# Editing an antibody Fv against a Chromobacterium KH domain-containing protein

The target is a KH domain-containing protein from Chromobacterium, or possibly one domain of it: MATTIAQEIHRLKMLSNQIESLIKKETGANIEWTFRGQGNERFTISGTPDDVNAAVAFSAKMNSLRLEEPIVYDEELDTSFAYLCK

The starting binder is an antibody Fv: VH: QVQLVQSGAEVKKPGASVKVSCKGSGYTFKHYFMHWVRQAPGQRLEWIGEIDAYDRETKYNQKFKGRVTLTVDISASTAYMELSSLRSEDTAVYYCARRPPGPQGPLQIWGQGTLVTVSS VL: DVVMTQSPLSLPVTPGEPASISCRSSQSLVNSQGFTYLNWYLQKPGQSPQLLIYGASNRASGVPDRFSGSGSGTDFTLKISRVEAEDVGVYYCMQGLEYPYTFGQGTKVEIK

Predicted structure:
Amino acid sequence: MATTIAQEIHRLKMLSNQIESLIKKETGANIEWTFRGQGNERFTISGTPDDVNAAVAFSAKMNSLRLEEPIVYDEELDTSFAYLCK
Amino acid sequence: QVQLVQSGAEVKKPGASVKVSCKGSGYTFKHYFMHWVRQAPGQRLEWIGEIDAYDRETKYNQKFKGRVTLTVDISASTAYMELSSLRSEDTAVYYCARRPPGPQGPLQIWGQGTLVTVSS
Amino acid sequence: DVVMTQSPLSLPVTPGEPASISCRSSQSLVNSQGFTYLNWYLQKPGQSPQLLIYGASNRASGVPDRFSGSGSGTDFTLKISRVEAEDVGVYYCMQGLEYPYTFGQGTKVEIK
Repeated sequence: MATTIAQEIHRLKMLSNQIESLIKKETGANIEWTFRGQGNERFTISGTPDDVNAAVAFSAKMNSLRLEEPIVYDEELDTSFAYLCK
Repeated sequence: QVQLVQSGAEVKKPGASVKVSCKGSGYTFKHYFMHWVRQAPGQRLEWIGEIDAYDRETKYNQKFKGRVTLTVDISASTAYMELSSLRSEDTAVYYCARRPPGPQGPLQIWGQGTLVTVSS
Repeated sequence: DVVMTQSPLSLPVTPGEPASISCRSSQSLVNSQGFTYLNWYLQKPGQSPQLLIYGASNRASGVPDRFSGSGSGTDFTLKISRVEAEDVGVYYCMQGLEYPYTFGQGTKVEIK
């Protein structure tokens, strides 16, 4: 039986919580994590530029998430955000 | 330099449809959500919906469910809002506004507004 | 829907004096990660709204430091330390946590 969309969304949410916790524990970065897209393993993170850089670097080091686009800096909010996927 | 420029004012009869455009410049269009907000005369701002230009995912205010469609043309850096089955109470100024993805994604840059007048 | 309630709805001010606007939400605007989804906008006469404050307390780029936001959970305040003539218009709070996103009624600030 194929996994339902609801079951897959739950799995992705649990996984993102685990990754977020590990990133914060290992780097001290304070980022906000947003699940993006229905049924996609895609995420947006945002925070200070230093925190986002640390989170992206850690995710790449652990081979856990892949950066889809260059990190974006928003001058108006003095924040960065990144698109990540499995 | 970031700018949102909307299409001009429209006068419509009840039952018709209207499609308002919003062209973004000075930024990478696909990296930002486009929101639509309207304001009837003397009334508060009312959120219509959003579209994520990155993957075209939409969310709509249920008040407008079935009557509103949000789309984007990435190559033209333009967002569109189409509202169908127009009624007189749809007379309002319609705004586009962009926001970054993420948790504190405010409506940071707004278009100039498009007056849509619905009268018989 | 999350109801946003502003007070006062009309605020006549004398230039140079402080002003304070309250906004209350029908539920907490803090997400599970501790971020607050409360924004303030000013709509000057005949203009589009403009962002003043995001995340309850952060000034947007170019916003004068006489504007400040505070509050948590369900109770939020926008303060103008010294009102200037250019500050007239309608101030709106907005929540961006729960769909549909909702605005307060607006507070009309005008020179008396």

Residues are numbered sequentially along each chain, not by an antibody scheme. All structures and binding outcomes here are computed predictions, and none comes from an assay.

The site spans target strands bearing hydrophobic Val72, Phe81 and Tyr83, polar Thr44, Ser46 and Thr79, and acidic Glu32 and Asp74. Target loops add Arg36, Leu77 and the acids Glu68, Glu69 and Glu76, while Lys13, Asn17 and Glu20 are helical. Each design is compared with the baseline, the best design so far, which at first is the starting Fv.

1. With heavy-chain Gly102Thr in CDR-H3, predicted binding stays level. Glycine only grazes target Thr34 and Ser46, whereas threonine rests against Ser46 and hydrogen bonds to it and to Glu32. The new bonds may simply repay the cost of taking polar groups out of water. The edit is not kept.

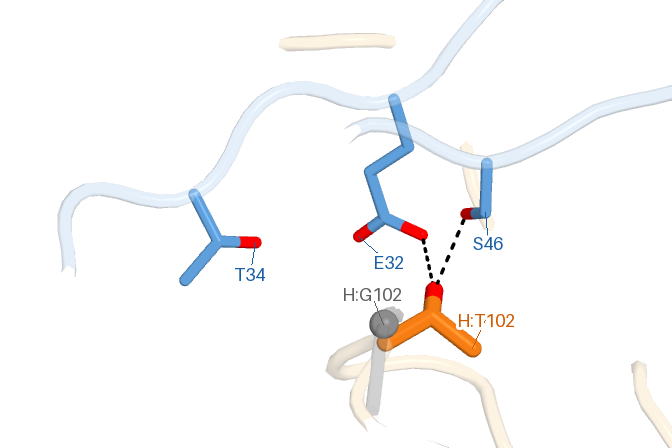
Heavy-chain Gly102Thr beside target Glu32, Thr34 and Ser46, with the old side chain in gray, the new in orange and target residues in blue. These views use one predicted model apiece and draw its polar contacts as dashes; only those that persist from model to model count as bonds in the text.

2. Light-chain Tyr37Phe, in CDR-L1, has an unfavorable predicted effect on binding. Tyrosine hydrogen bonds to target Glu32, but phenylalanine, which lacks the hydroxyl, hardly reaches it. That loss is the likely cause, although light-chain Gln33 also stops packing against target Glu20, and heavy-chain His31 gains a hydrogen bond to target Glu69. Tyrosine stays.

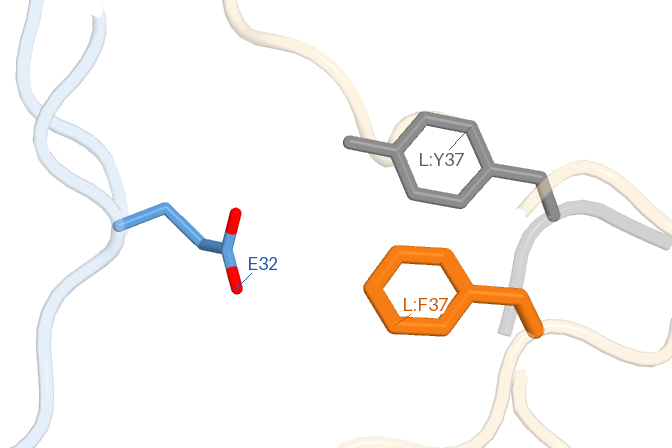
Light-chain Tyr37Phe beside target Glu32.

3. The design with heavy-chain Pro101Tyr in CDR-H3 is predicted to underperform the baseline. Proline lies against target Thr44 and Phe81 while restricting the loop's backbone. The variant has no reliable modelled pose, so we can only infer that a compact, rigid residue fits better here. The edit is dropped.

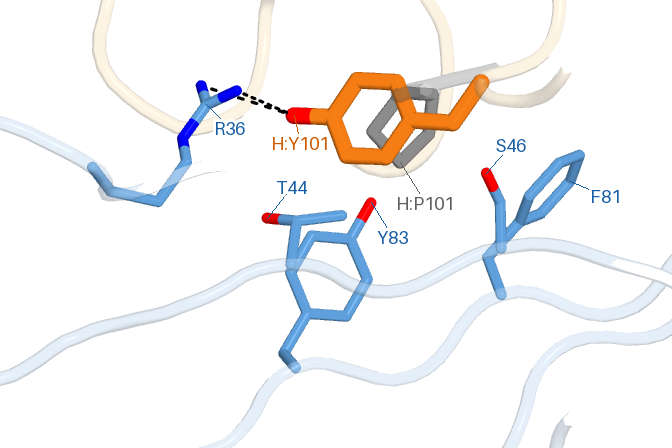
Heavy-chain Pro101Tyr with target Arg36, Thr44, Ser46, Phe81 and Tyr83.

4. For heavy-chain Tyr54Val in CDR-H2, the computed verdict is unfavorable. Tyrosine packs against target Arg36, Glu69 and Tyr83 and hydrogen bonds to Glu68. Valine has neither that reach nor a hydroxyl, which plausibly matters, though its own contacts are uncertain. The baseline stands.

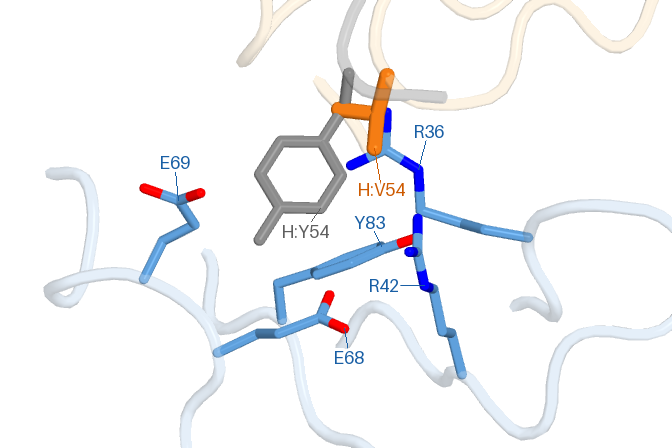
Heavy-chain Tyr54Val with target Arg36, Glu68, Glu69 and Tyr83.

5. With heavy-chain Tyr32Phe in CDR-H1, the binder is expected to grip the target less well. Tyrosine both touches target Asp74 and hydrogen bonds to it. The variant cannot be placed with confidence, but since only the hydroxyl is removed, that bond probably matters. Tyrosine is retained.

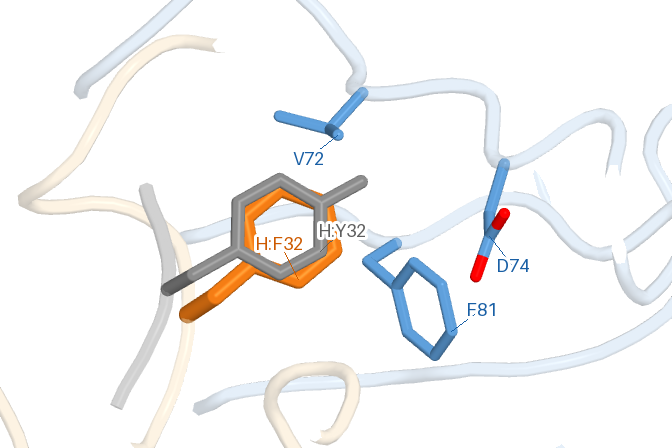
Heavy-chain Tyr32Phe with target Val72, Asp74 and Phe81.

6. Given heavy-chain Tyr54Phe, predicted binding drops sharply. Phenylalanine keeps the ring but cannot donate a hydrogen bond to target Glu68. No dependable pose emerges, yet the result suggests that a ring alone is a poor match for this charged patch. The edit is discarded.

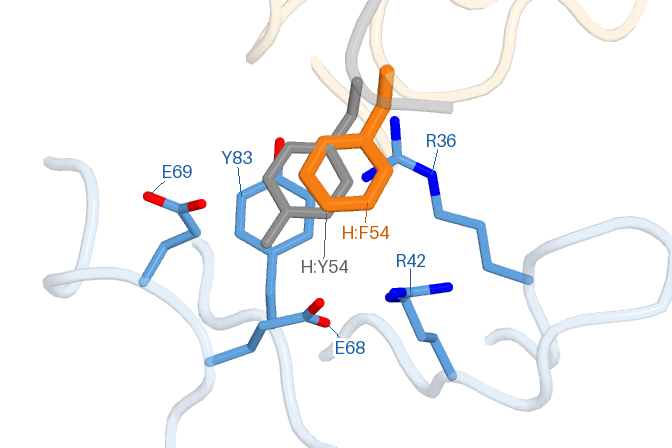
Heavy-chain Tyr54Phe with target Arg36, Glu68, Glu69 and Tyr83.

7. The computed effect of heavy-chain Tyr54Leu is unfavorable for binding. Leucine offers hydrophobic bulk without the flat ring that meets target Arg36 or the hydroxyl that meets Glu68. Its placement is uncertain, so this explanation rests on chemistry alone. The baseline is unchanged.

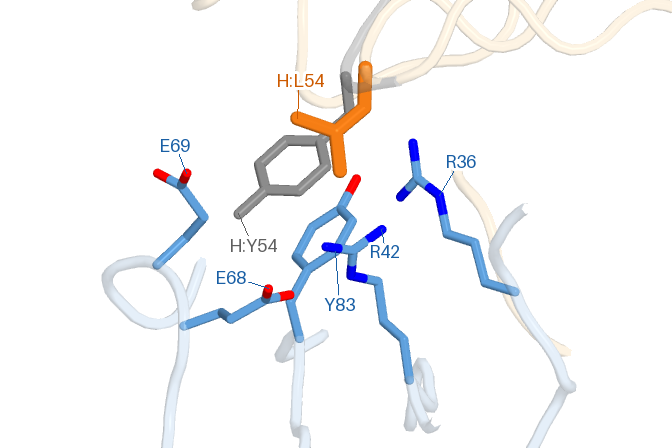
Heavy-chain Tyr54Leu with target Arg36, Glu68, Glu69 and Tyr83.

8. The design with heavy-chain Tyr54Glu falls short of the baseline in predicted binding. Tyrosine's packing and hydrogen bond disappear, and the new carboxylate sits close to target Glu69, where like charges probably repel. Heavy-chain His31 gains a hydrogen bond to that same target residue, apparently too little to compensate. Tyrosine stays.

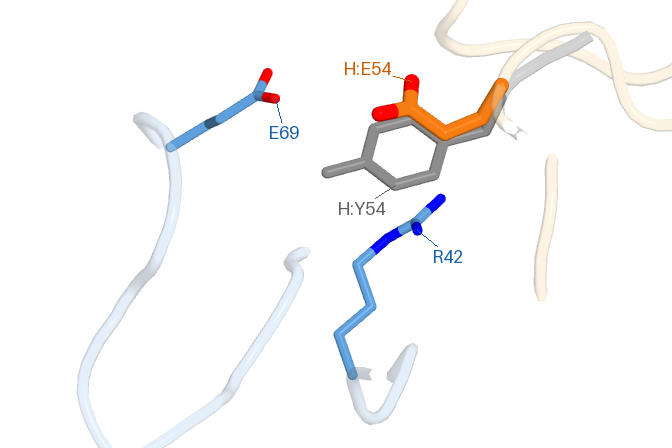
Heavy-chain Tyr54Glu with target Arg42 and Glu69, the old binder overlaid on the new pose.

9. For heavy-chain Tyr54Ile, the predicted verdict is unfavorable. Isoleucine still touches target Arg36 and Tyr83 but gives up the contacts with Glu68 and Glu69. Elsewhere, heavy-chain Phe33 meets target Arg36, and light-chain Gln33 loses its hydrogen bond to the backbone of target Trp33. Nonpolar packing again seems insufficient, and the edit is dropped.

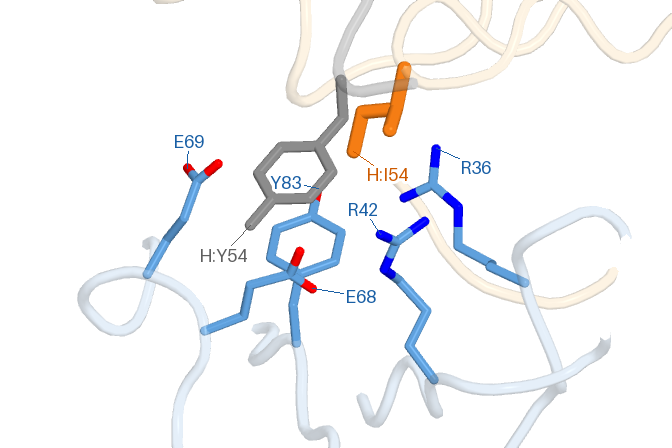
Heavy-chain Tyr54Ile with target Arg36, Glu68, Glu69 and Tyr83.

10. With light-chain Tyr37His, the modelled grip on the target is about the same. Histidine preserves the hydrogen bond to target Glu32, and light-chain Phe35 gains contact with target Asn30. Set beside the phenylalanine of design 2, this suggests that the bond matters more than which ring supplies it. The baseline keeps tyrosine.

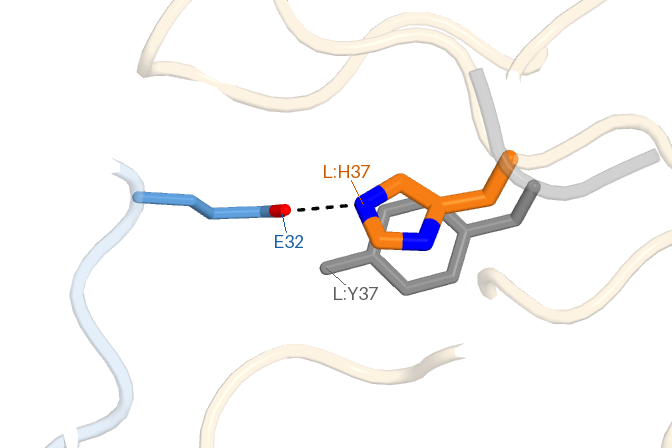
Light-chain Tyr37His beside target Glu32.

11. Given heavy-chain Tyr32Val, predicted binding falls steeply. Valine cannot reproduce tyrosine's hydrogen bond to target Asp74, and it also lacks the ring. There is no trustworthy pose to inspect, but a larger loss than with phenylalanine suggests that both ring and hydroxyl contribute. The edit is not kept.

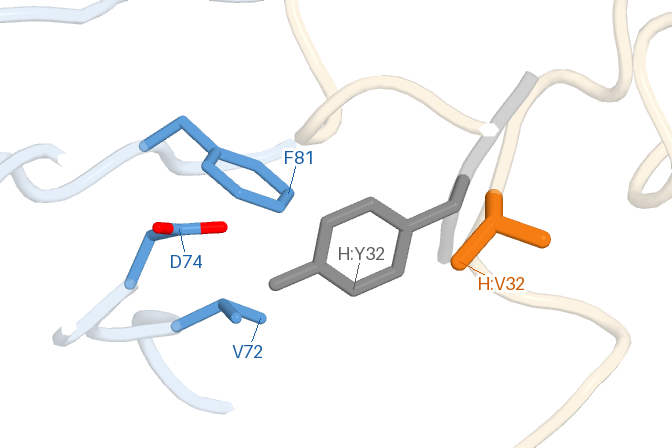
Heavy-chain Tyr32Val, overlaid on the earlier design's pose, with target Val72, Asp74 and Phe81.

12. Heavy-chain Pro101Met has an unfavorable effect on computed binding. Methionine touches target Tyr83 in place of Thr44 and Phe81. Heavy-chain Phe33 and Tyr54 gain packing against target Arg36 and Arg42 respectively, but heavy-chain Arg99 comes near the like charge of target Arg36, and light-chain Gln33 loses its bond to the target backbone. As in design 3, proline's shape seems hard to replace, and it stays.

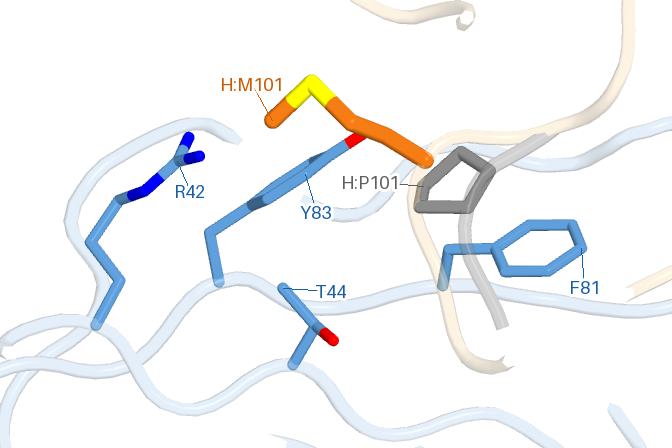
Heavy-chain Pro101Met with target Arg42, Thr44, Phe81 and Tyr83.

13. The design with heavy-chain Gln104Tyr in CDR-H3 is predicted to outbind the baseline by a wide margin. Glutamine only brushes target Glu32 and Leu77, and tyrosine makes no consistent target contact, so direct contacts do not explain the gain. Neighboring heavy-chain Pro103 now lies against target Gly47 and Thr79, which may reflect a better-seated loop. Light-chain Gln33 loses its bond to the backbone of target Trp33, and light-chain Ser61 its packing against target Glu76. This design becomes the baseline.

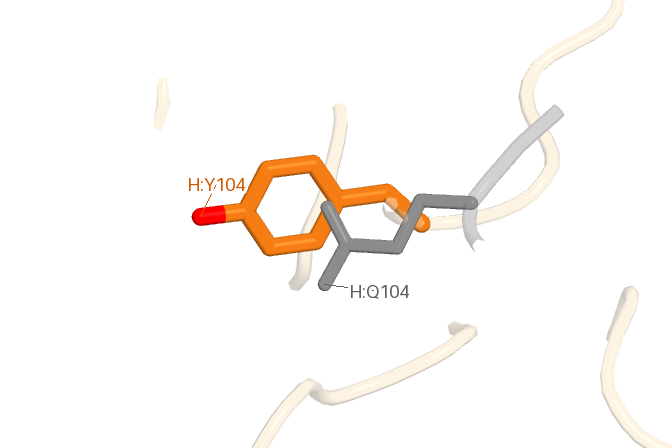
Heavy-chain Gln104Tyr, with no target residue near enough to be drawn.

14. For heavy-chain Arg98Lys in CDR-H3, the computed verdict is favorable. Arginine forms a salt bridge with target Asp74, whereas lysine has no lasting contact with the target. Hydrogen bonds appear from heavy-chain His31 to target Glu69 and from heavy-chain Gln108 to target Glu76. Meanwhile heavy-chain Tyr32, Pro101 and Pro103 lose packing against target Phe81, Thr44 and Thr79 respectively. Lysine may let its neighbors settle differently, but this mixed exchange gives no clear cause. The edit is carried forward.

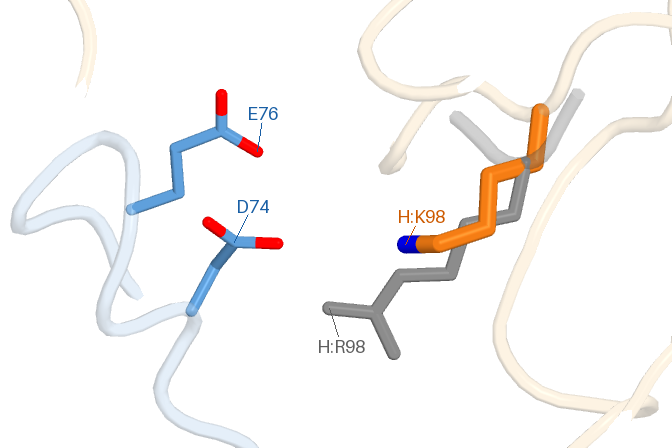
Heavy-chain Arg98Lys with target Asp74 and Glu76.

15. With heavy-chain Pro100Val in CDR-H3, the binder is predicted to hold the target less well. In the current baseline, proline touches target Asp74 and Leu77; valine touches both and adds Phe81. The contacts therefore do not account for the loss, which may come from freeing a backbone that proline holds in shape. Proline is retained.

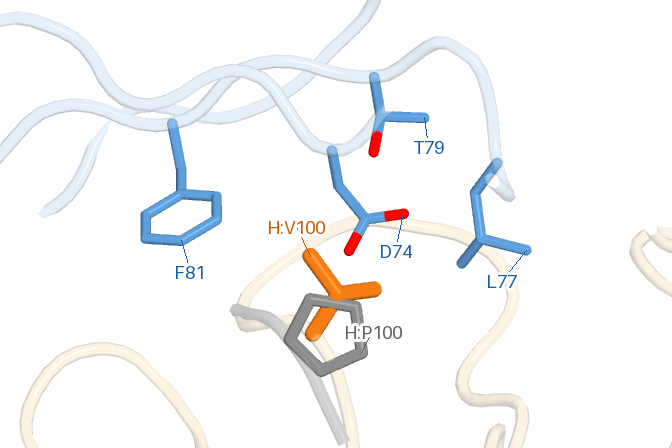
Heavy-chain Pro100Val with target Asp74, Leu77, Thr79 and Phe81.

16. Given light-chain Gln33Asn in CDR-L1, predicted binding rises. Glutamine only rests against target Glu20, while asparagine, one carbon shorter, also hydrogen bonds to it. The heavy-chain packing lost in design 14 returns, although light-chain Asn31 loses its hydrogen bond to target Glu32 and light-chain Phe35 its packing there. The shorter amide seems better placed for its acidic partner, and the edit joins the baseline.

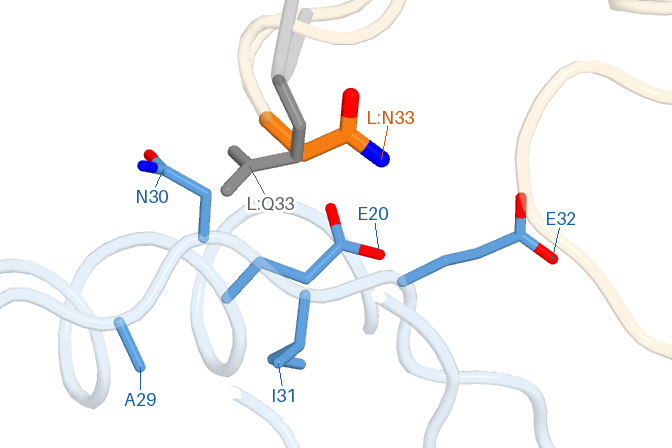
Light-chain Gln33Asn with target Glu20, Asn30, Ile31 and Glu32.

17. Heavy-chain Gln108Leu, in CDR-H3, is neutral for predicted binding. Leucine keeps glutamine's packing against target Glu76 and Leu77 but gives up hydrogen bonds to Asp74 and Glu76. Those bonds may add little net benefit, or hydrophobic contact may make up for them. The baseline keeps glutamine.

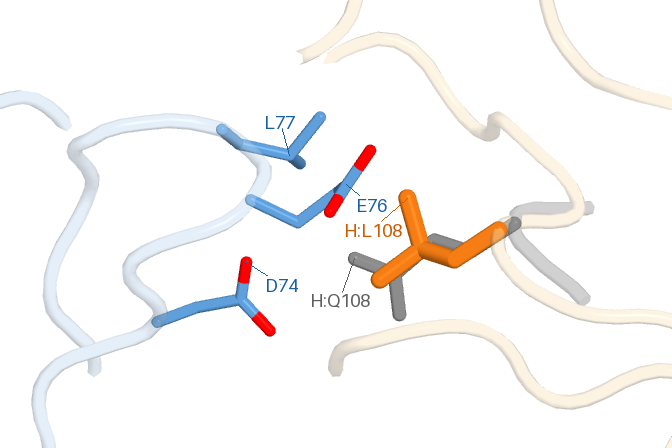
Heavy-chain Gln108Leu with target Asp74, Glu76 and Leu77.

18. With heavy-chain Tyr54Leu, now made on the updated baseline, the modelled grip is far weaker. Leucine touches target Arg36 and Tyr83 but loses the bond to Glu68 and the packing against Glu69, the likely cause. Heavy-chain Asp55 and light-chain Ser61 gain contacts, while heavy-chain Pro103 and light-chain Asn33 and Tyr37 each lose some packing. The intervening edits evidently do not make this tyrosine dispensable, and it stays.

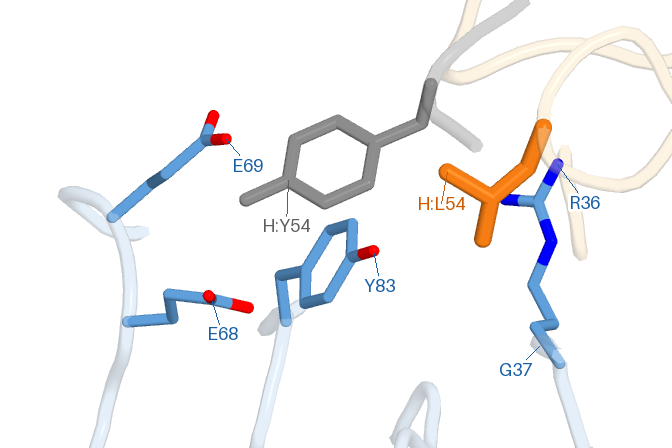
Heavy-chain Tyr54Leu with target Arg36, Gly37, Glu68, Glu69 and Tyr83.

The best overall is design 16, which carries heavy-chain Arg98Lys + heavy-chain Gln104Tyr + light-chain Gln33Asn. It is predicted to bind far better than the starting Fv, and its interface is modelled with confidence.

Its sequence is: VH: QVQLVQSGAEVKKPGASVKVSCKGSGYTFKHYFMHWVRQAPGQRLEWIGEIDAYDRETKYNQKFKGRVTLTVDISASTAYMELSSLRSEDTAVYYCAKRPPGPYGPLQIWGQGTLVTVSS VL: DVVMTQSPLSLPVTPGEPASISCRSSQSLVNSNGFTYLNWYLQKPGQSPQLLIYGASNRASGVPDRFSGSGSGTDFTLKISRVEAEDVGVYYCMQGLEYPYTFGQGTKVEIK

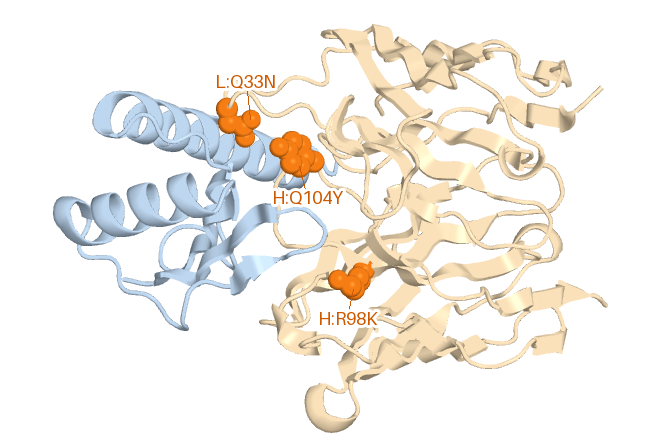
The final complex, with the target in pale blue, the binder in pale orange and the side chains that differ from the start as orange spheres.

Against this target, the predictions favor well-placed hydrogen-bond donors facing the acids. That means tyrosine at heavy-chain 54 for target Glu68, tyrosine at heavy-chain 32 for target Asp74, tyrosine or histidine at light-chain 37 for target Glu32, and asparagine at light-chain 33 for target Glu20. The final model also has heavy-chain His31 against target Val72, Phe81 and Tyr83, and salt bridges from heavy-chain Lys30, heavy-chain Asp55 and light-chain Glu98 to target Glu69, Arg36 and Lys13 respectively, though no edit tests these positions.

In heavy-chain CDR-H3, the predictions favor prolines at 100 and 101, lying against target Leu77, Thr44 and Phe81. They also favor tyrosine at heavy-chain 104 and lysine at 98, both of which appear to act indirectly, and they tolerate threonine at 102 and leucine at 108. They argue against replacing either of those prolines, putting nonpolar residues in place of the acid-facing tyrosines, or setting a negative charge beside target Glu69. Extra contacts alone are no assurance of better predicted binding.